Substitutions in a minibinder against a Parabasalia TCTP domain-containing protein

Target sequence: MTAVRYKDIFTGHVFLDEHYPFQEDAEKGVYVVRGKFKAIFHEDLPPDNPNSVEVAINLVRDFKLVELNWTKDKLILWAKDYVQMIKQQHQMNTIEQSNPFVLSFAHLVRWVSAKFRDFHFYKPPGEQTQTVIFCSFLEDQITPVFWYPKWSVEREE

Starting binder sequence: MKEKLMEVRKMFIKLRDWGNVILAMVKDPEEKKEIRNEMKLATEEWIKFSKEMKKTEDKEKAIKKMQKKLEKFMKEQLKKVEEILK

Folding the sequences together gives this model.
């Protein structure tokens, strides 16, 4: 049975599926996904070779997410462009249509900005996407949590 | 600092998961017990580290300290692997 897949609305790249259960945080307008580290053993290398073991975060590896090296200024510039792109993509032509998105996204950006040092930033592969996925860690320092802006997420039919 | 912390997280995961591989390779019960104890100690150090990161004002110092501890644990694991391969 094929899991339901979810794709980036800008590029169609699949970056989430039902194997990764997620919760909605409506206040921030995101889907919240708990990830995990996985170790990959390269058995064709000697065990004492440091490259015999690769460690990656499951969502990053499985969906080929690309890490962004951002300043806080770049986050803010991105946020302004993203609002316009999402309004265009979803045909939000009135304030009434756009308010659910704009208000929740403002909460999201304020929250990420306040904790900027705790976040890693990822995007789907390809140059044509405006989507950014945020990643922080639980207090255990080893459980990653991913925050997908929900207006970037489209269910694959 | 984010990059160093990510490196330290990956070191811990590597240590933990490689330790399980070593346990599968070792036959001697006393050697298995020793390896389990080393892994338990590394896990306890990680738990202390995660609590320290919540409280500390100097996160870079805590990260460097944990990195050095993990390097010691990893050296001991590597010794065990080399002994098993002989």
């Amino acid at each position: 049975m094929t899991a339901v897949r979810y794709k980036d609305i800008f590029t169609g790249h699949v970056f989430l599926d039902e194997h990764y259960p997620f919760q909605e945080d409506a206040e921030k307008g995101v889907y919240v996904v708990r990830g995990k580290f996985k170790a990959i053993f390269h058995e064709d290398l000697p065990p004492d070779n440091p490259n015999s073991v690769e460690v990656a975060i499951n969502l990053v590896r499985d969906f080929k997410l690309v890490e962004l090296n951002w300043t806080k200024d770049k986050l803010i510039l991105w946020a302004k462009d993203y609002v316009q792109m999402i309004k265009q993509q979803h045909q939000m032509n009135t304030i009434e249509q756009s308010n659910p998105f704009v208000l929740s996204f403002a909460h999201l950006v304020r929250w990420v900005s306040a904790k900027f040092r705790d976040f890693h930033f990822y995007k789907p592969p390809g140059e044509q996407t405006q989507t950014v996925i945020f990643c922080s860690f639980l207090e255990d320092q080893i459980t990653p949590v991913f925050w997908y802006p929900k207006w970037s997420v489209e269910r694959e039919e | 600092m984010k990059e160093k912390l990510m490196e330290v997280r990956k070191m811990f995961i590597k240590l933990r998961d490689w330790g399980n591989v070593i346990l599968a390779m070792v036959k001697d019960p006393e050697e298995k017990k020793e390896i389990r104890n080393e892994m338990k100690l590394a896990t306890e150090e990680w738990i202390k580290f995660s609590k320290e990161m919540k409280k500390t004002e100097d996160k870079e110092k805590a990260i460097k300290k944990m990195q050095k501890k993990l390097e010691k644990f990893m050296k001991e694991q590597l010794k065990k692997v080399e002994e098993i391969l002989k």

All structures and binding effects described here are predicted by computation, and none has been measured.

1. L5→W, V21→P and K59→L, placed in the starting design (the first template), shift predicted binding very unfavorably. In the template, binder L5 grazes target Q141, V21 rests against target F41, and K59 has no stable partner. The mutant cannot be placed reliably on the target. Proline lacks a backbone amide hydrogen and may distort helix 1, although its effect is not isolated.

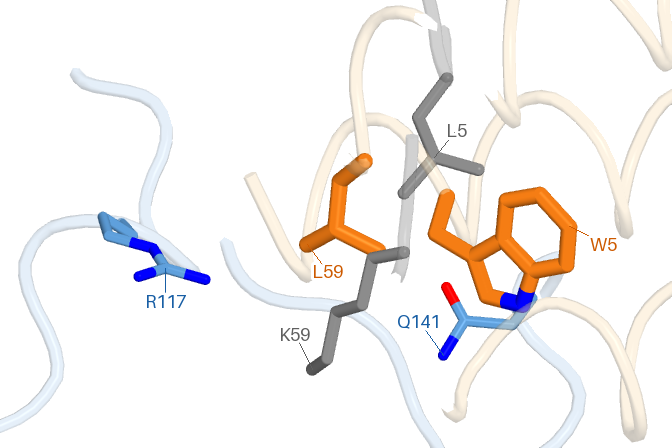
L5→W and K59→L near target R117 and Q141, overlaid on the template's pose, with old side chains gray, new ones orange and target residues blue. In every panel, a dashed line is a polar contact in that particular model; the text follows the consensus of the predictions, so the two can differ.

2. Together, I13→V, K33→E and E82→K push predicted binding sharply downward. Only I13, in binder helix 1, contacts the target in the template, lying against the hydrophobic strand residues F37 and V55. The mutant has no dependable pose, a large response that the loss of one methyl group does not readily explain.

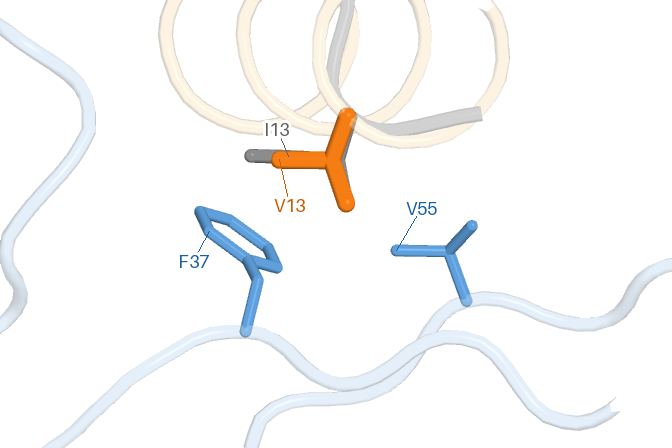
I13→V beside target F37 and V55, overlaid on the template's pose.

3. The mutant with M6→I, V21→I and K59→Y should bind much less tightly than the template, according to the prediction. Binder I6 keeps methionine's contacts with target H120 and F137 but loses F37, and I21 only brushes target F41. Y59, in binder helix 3, gains a hydrogen bond to target R117, and the pose shifts. Branched isoleucine may fit the aromatic surface less well than flexible methionine.

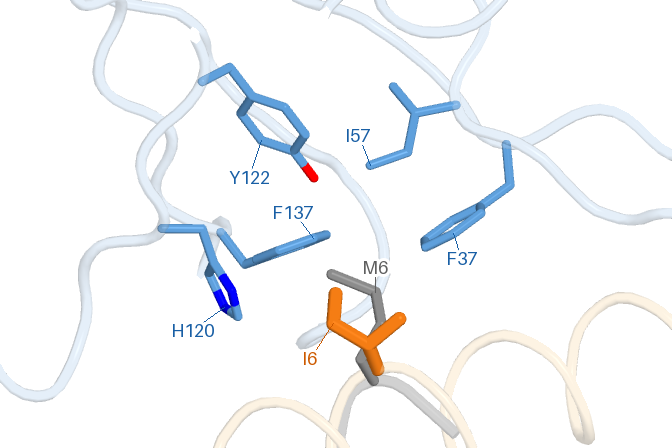
M6→I among target F37, I57, H120, Y122 and F137.

4. Carrying K10→Y, R36→E and L85→A, the binder is expected to attach more firmly. Y10, in helix 1, covers target F37 and V55 as lysine did, and an aromatic ring plausibly suits these nonpolar residues better. Binder E36 stays off the interface, while A85 gives up leucine's contact with target P47 and skims D48. Binder K14 gains a hydrogen bond to the backbone of target V53, and I13 and M25 reach target I142 and P47, respectively. Binder K2 loses target R117, and M6 loses F37. The credit cannot be divided, and all three substitutions enter the template.

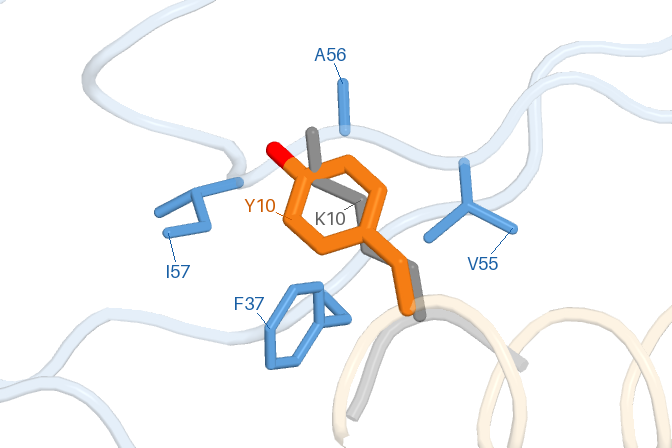
K10→Y beside target F37, V55, A56 and I57.

5. The combination of V26→A, K33→E and I35→A weakens predicted binding. None of these binder positions, in a loop and helix 2, holds a lasting target contact before or after. The hydrogen bond from binder K14 to the backbone of target V53 nevertheless disappears. Trimming hydrophobic side chains may loosen the binder's own helical bundle.

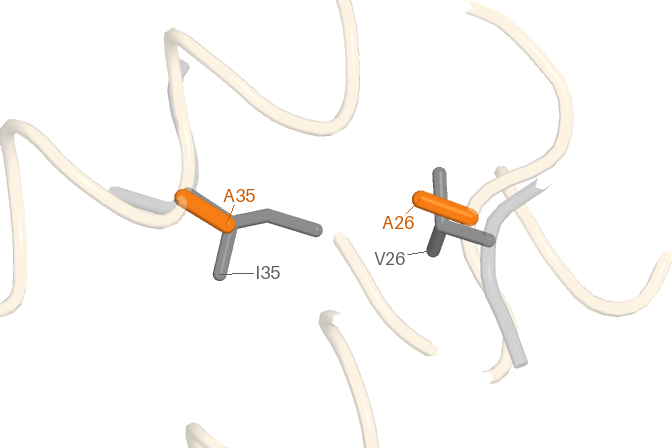
V26→A and I35→A, with no target residue near enough to be drawn.

6. R9→F, F12→D and K54→E shift computed binding strongly for the worse, leaving no credible pose. In the template, binder R9 lies along target F37 and F137 and hydrogen-bonds to both the side chain and backbone of Q141, bonds that a phenyl ring cannot make. Binder F12 covers target I142, and K54 forms a salt bridge with target E139. The new carboxylates would face a hydrophobic residue and a like charge, so any of the three could contribute.

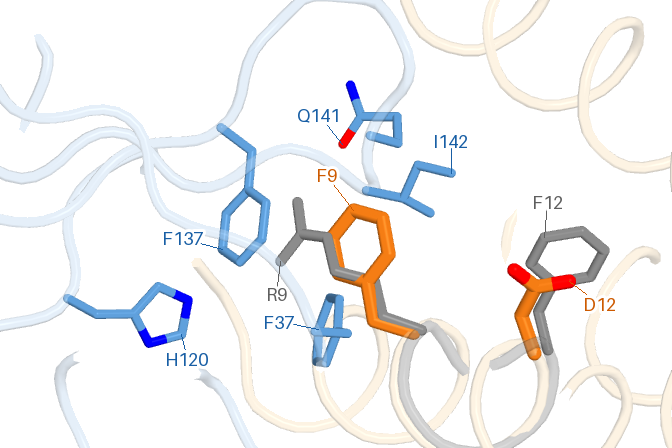
R9→F and F12→D near target F37, H120, F137, Q141 and I142, overlaid on the template's pose.

7. K2→N, R9→E and K14→R drive modelled binding far downward, and the mutant's placement is uncertain. In the template, binder K2 and K14 anchor helix 1 through hydrogen bonds to the target backbone, K2 at F119 and K14 at P50 and V53. Asparagine is shorter than lysine, and arginine has a bulkier tip. Glutamate at binder position 9 cannot donate arginine's hydrogen bonds to target Q141, making R9 a shared suspect with mutant 6.

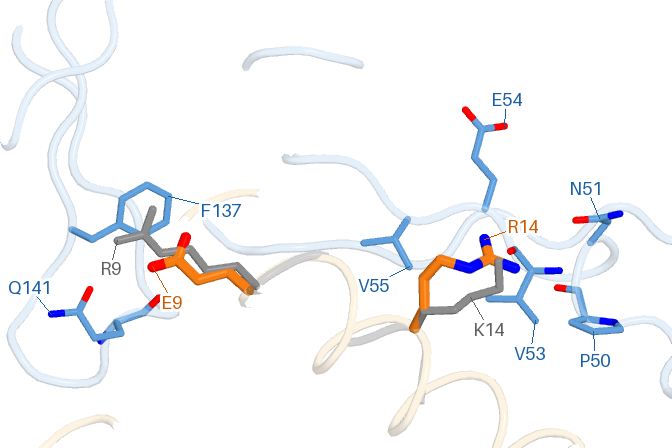
R9→E and K14→R near target P50, V53, V55, F137 and Q141, overlaid on the template's pose.

8. The mutant with I13→A, P29→E and V81→A should, by prediction, bind more tightly than the template. Binder A13 still touches target F37 and V55 but releases I142, which R9 now reaches. Binder M6 gains target I57, and D17 gains V55. A81 keeps valine's contact with target D48, and position 29 remains off the interface. Alanine favors helices and may let helix 1 settle against the strands, although the result for valine in mutant 2 argues against a simple size rule. All three substitutions are carried forward.

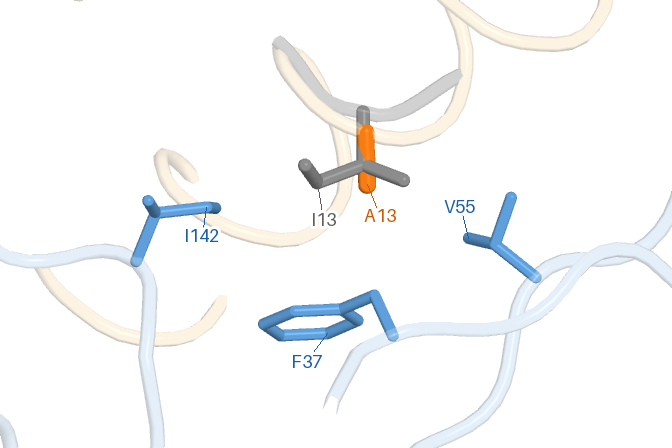
I13→A beside target F37, V55 and I142.

9. With E3→R, F12→L and R16→E, the binder is predicted to attach far less firmly, and no trustworthy pose emerges. In the template, binder E3 and R16 only graze target N69 and F37, respectively, while F12 rests on I142. Leucine may cover that loop residue less well than an aromatic ring, but the charge reversals on helix 1 could also be responsible.

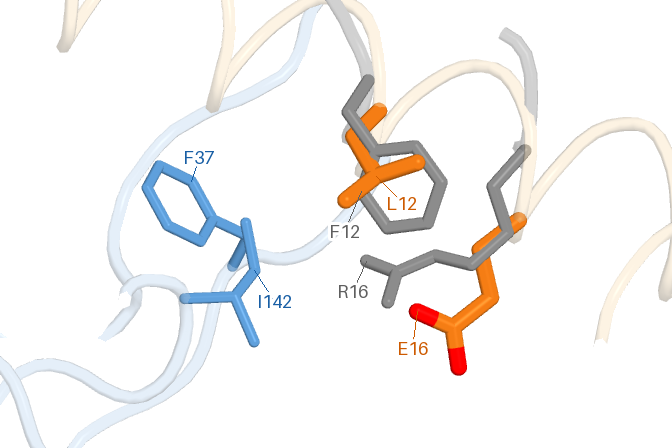
F12→L and R16→E near target F37 and I142.

10. The set A13→G, M25→F and L78→W greatly weakens predicted binding. Binder G13 loses target F37 and scarcely reaches V55, and F25 loses methionine's contacts with target P47 and D48. W78 meets target P50 as leucine did. Binder K14, D17 and V21 also shed contacts. Glycine removes a nonpolar methyl group and tends to destabilize helices, which could account for some of this loosening along helix 1.

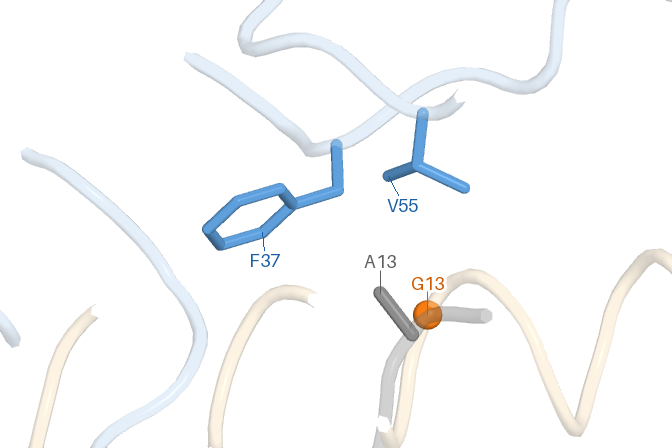
A13→G beside target F37 and V55.

11. L5→M, R9→Q and Y10→F, when placed in the template, shift predicted binding unfavorably. Binder M5 makes fuller contact with target Q141, F10 stays on F37 and V55, and K2 gains a hydrogen bond to the backbone of target F116. Binder Q9 retains target F37, F137 and the backbone bond to Q141, but loses the side-chain bond and the I142 contact. The shorter, neutral glutamine seems to replace arginine only in part.

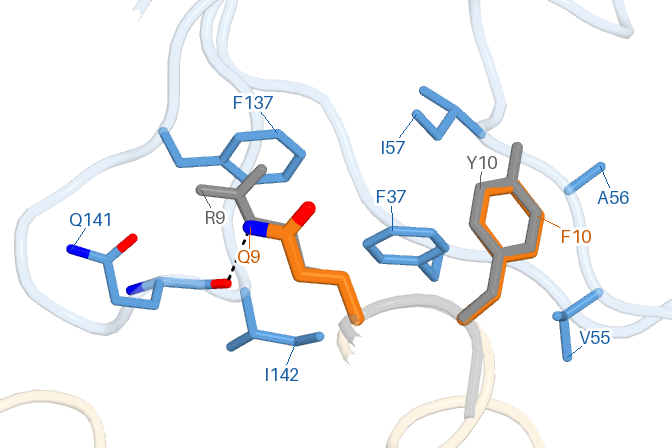
R9→Q and Y10→F among target F37, V55, I57, F137, Q141 and I142.

12. L5→Y, R9→S and K54→L send computed binding steeply downward. Binder S9 has none of arginine's contacts, and the binder adopts a different pose. Y5 moves from the edge of target Q141 to A39, F41, V53 and V55, while L54 leaves target E139 for F37 and A56. Losing the polar links to the target's E139–I142 loop may free the binder to pair its new hydrophobic groups with another surface.

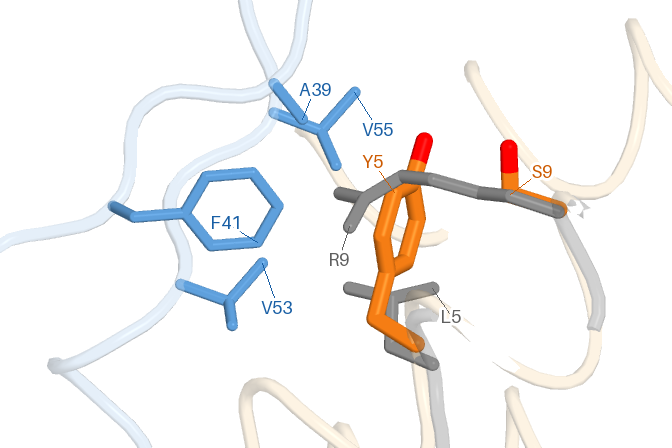
R9→S and L5→Y with target A39, F41, V53 and V55, the template overlaid on the mutant's pose.

13. The mutant with Y10→M, A13→K and R16→I is expected to bind much less tightly, and its position on the target is unresolved. In the template, binder Y10 and A13 share target F37 and V55, with R16 at the margin of F37. Lysine at position 13 would force a long, charged side chain into this nonpolar contact, a plausible but untested cause.

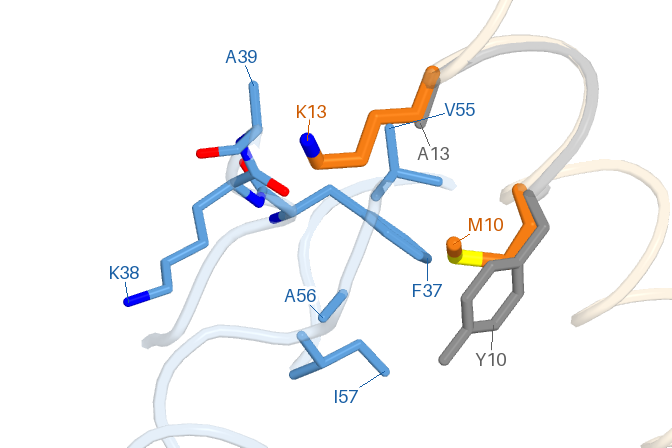
Y10→M and A13→K near target F37, A39, V55 and I57, overlaid on the template's pose.

14. Carrying Y10→H, D17→A and S50→G, the binder is predicted to attach about as firmly as the template. H10 keeps its ring against target F37 and V55. Binder A17 only brushes target A39 and V55, which aspartate met more fully, and G50 in helix 2 largely withdraws from target D140 and Q141. Binder R9 loses target I142, and K14 loses V55. These contacts appear dispensable in this combination, and the template is retained.

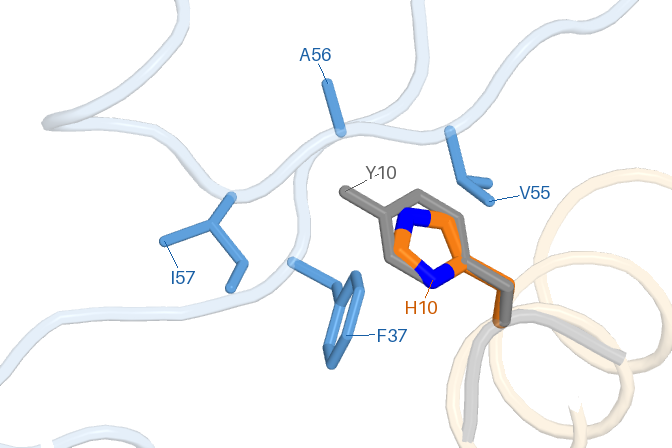
Y10→H beside target F37, V55, A56 and I57.

15. Together, Y10→F, S50→G and K59→R have little effect on predicted binding. Binder F10 adds target I57 to F37 and V55, and G50 again makes only glancing contact. Binder R59 forms a salt bridge with target D118 but sits near the like charge of R117, effects that may cancel. The tyrosine hydroxyl seems unnecessary, which points to R9→Q or L5→M as the cost in mutant 11. The template is unchanged.

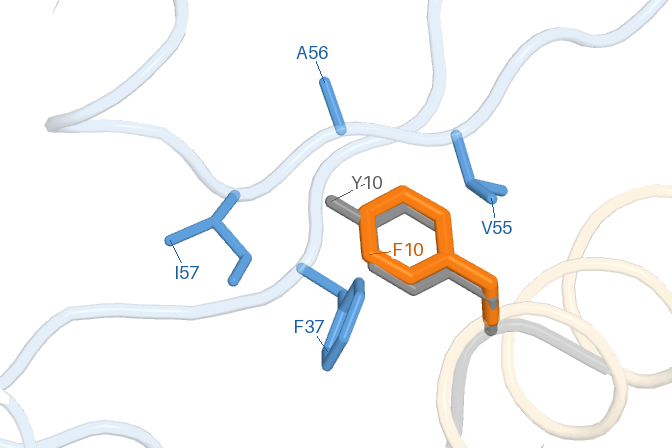
Y10→F beside target F37, V55, A56 and I57.

16. K2→I, D17→L and M25→N leave modelled binding roughly where it was. Binder I2 loses the hydrogen bond to the backbone of target F119 but lies against D118 and H120. Binder L17 spreads across target F37, K38, A39 and V55, while N25 keeps P47 and loses D48. Binder A13 and K14 slip from target V55 and V53, respectively. The wider hydrophobic contact of leucine may offset these losses, and the substitutions are not retained.

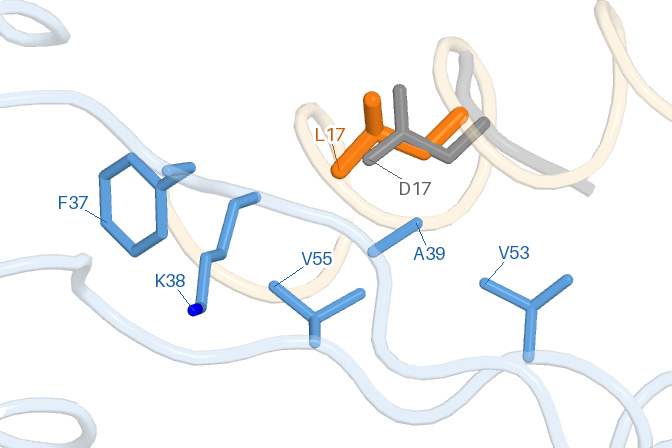
D17→L among target F37, K38, A39, V53 and V55.

17. Taken together, K33→E, S50→A and K54→Q move predicted binding neither up nor down appreciably. Binder A50 touches target D140 and Q141 as serine did, and Q54 stays against target E139 without the salt bridge. Neither the hydroxyl nor the charge appears essential. Binder E33 remains off the interface, and its tolerance here suggests that the other substitutions caused the losses in mutants 2 and 5. The template stands.

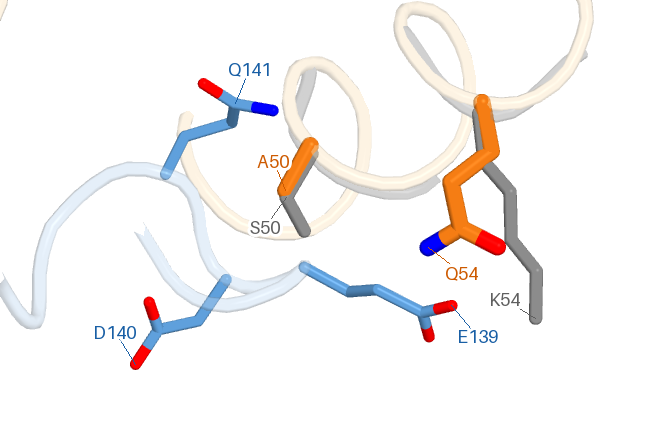
S50→A and K54→Q near target E139, D140 and Q141.

18. The mutant with K54→P, L78→F and A81→L should bind far less tightly, by prediction. Binder P54 loses target E139, F78 only skims target D48 and P50, and L81 still touches D48. Binder K14 loses target P50 and its bond to the V53 backbone, and M6 loses I57. Since mutant 17 tolerates losing the salt bridge, distortion of helix 2 by proline or crowding by the larger helix 3 residues is the likelier cause.

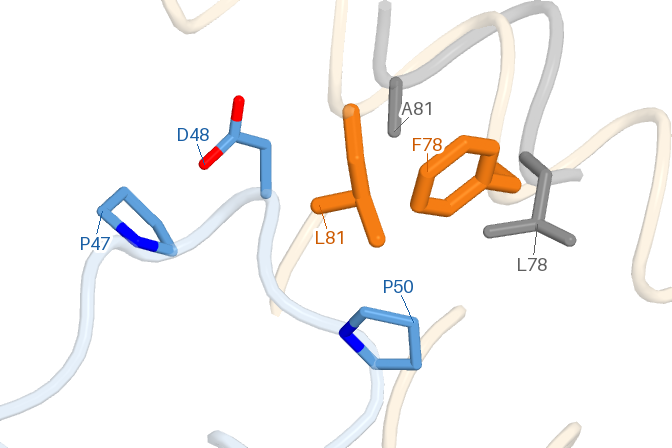
A81→L and L78→F near target P47, D48 and P50.

The best design is mutant 8, which carries K10→Y, I13→A, P29→E, R36→E, V81→A and L85→A. It is predicted to bind better than the starting design, with a confidently modelled interface.

Final binder sequence: MKEKLMEVRYMFAKLRDWGNVILAMVKDEEEKKEIENEMKLATEEWIKFSKEMKKTEDKEKAIKKMQKKLEKFMKEQLKKAEEIAK

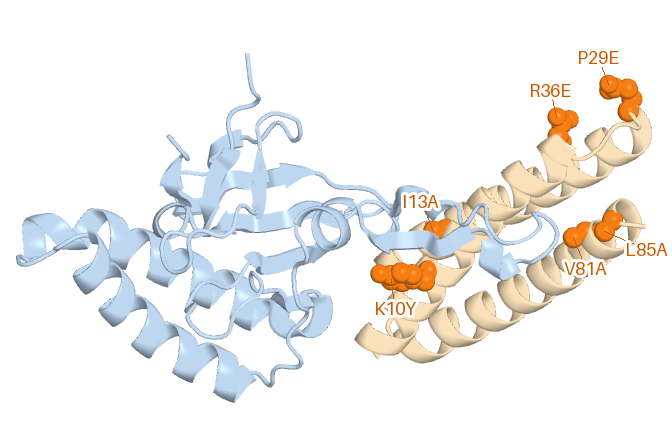
The whole final complex, with the target pale blue, the binder pale orange and side chains that differ from the start as orange spheres.

The predictions favor an intact helix 1 laid across the target's hydrophobic strands. Target F37 and V55 are best met by a ring at binder position 10 (tyrosine, phenylalanine or histidine) and alanine at 13, with M6 against target I57, H120 and F137. Arginine is favored at binder position 9, where it spans the aromatic surface and hydrogen-bonds to target Q141; every mutant replacing it fares worse. Binder F12 on target I142 and W46, bonded to the backbone of target D140, complete that side, although W46 is never varied. On the other side, binder K14 and W18 (also unvaried) hydrogen-bond to the target backbone between P47 and V53, V21 covers target F41, and alanines at 81 and 85 suffice beside target D48.

Binder positions 2, 17, 25, 33 and 50 accept some change, and 54 accepts glutamine. The predictions disfavor mutants with new prolines in helices, glycine or lysine at 13, replacement of F12, large aromatics at 78, or trimming of V26 and I35. Because every substitution is tested alongside others, these preferences remain inferences.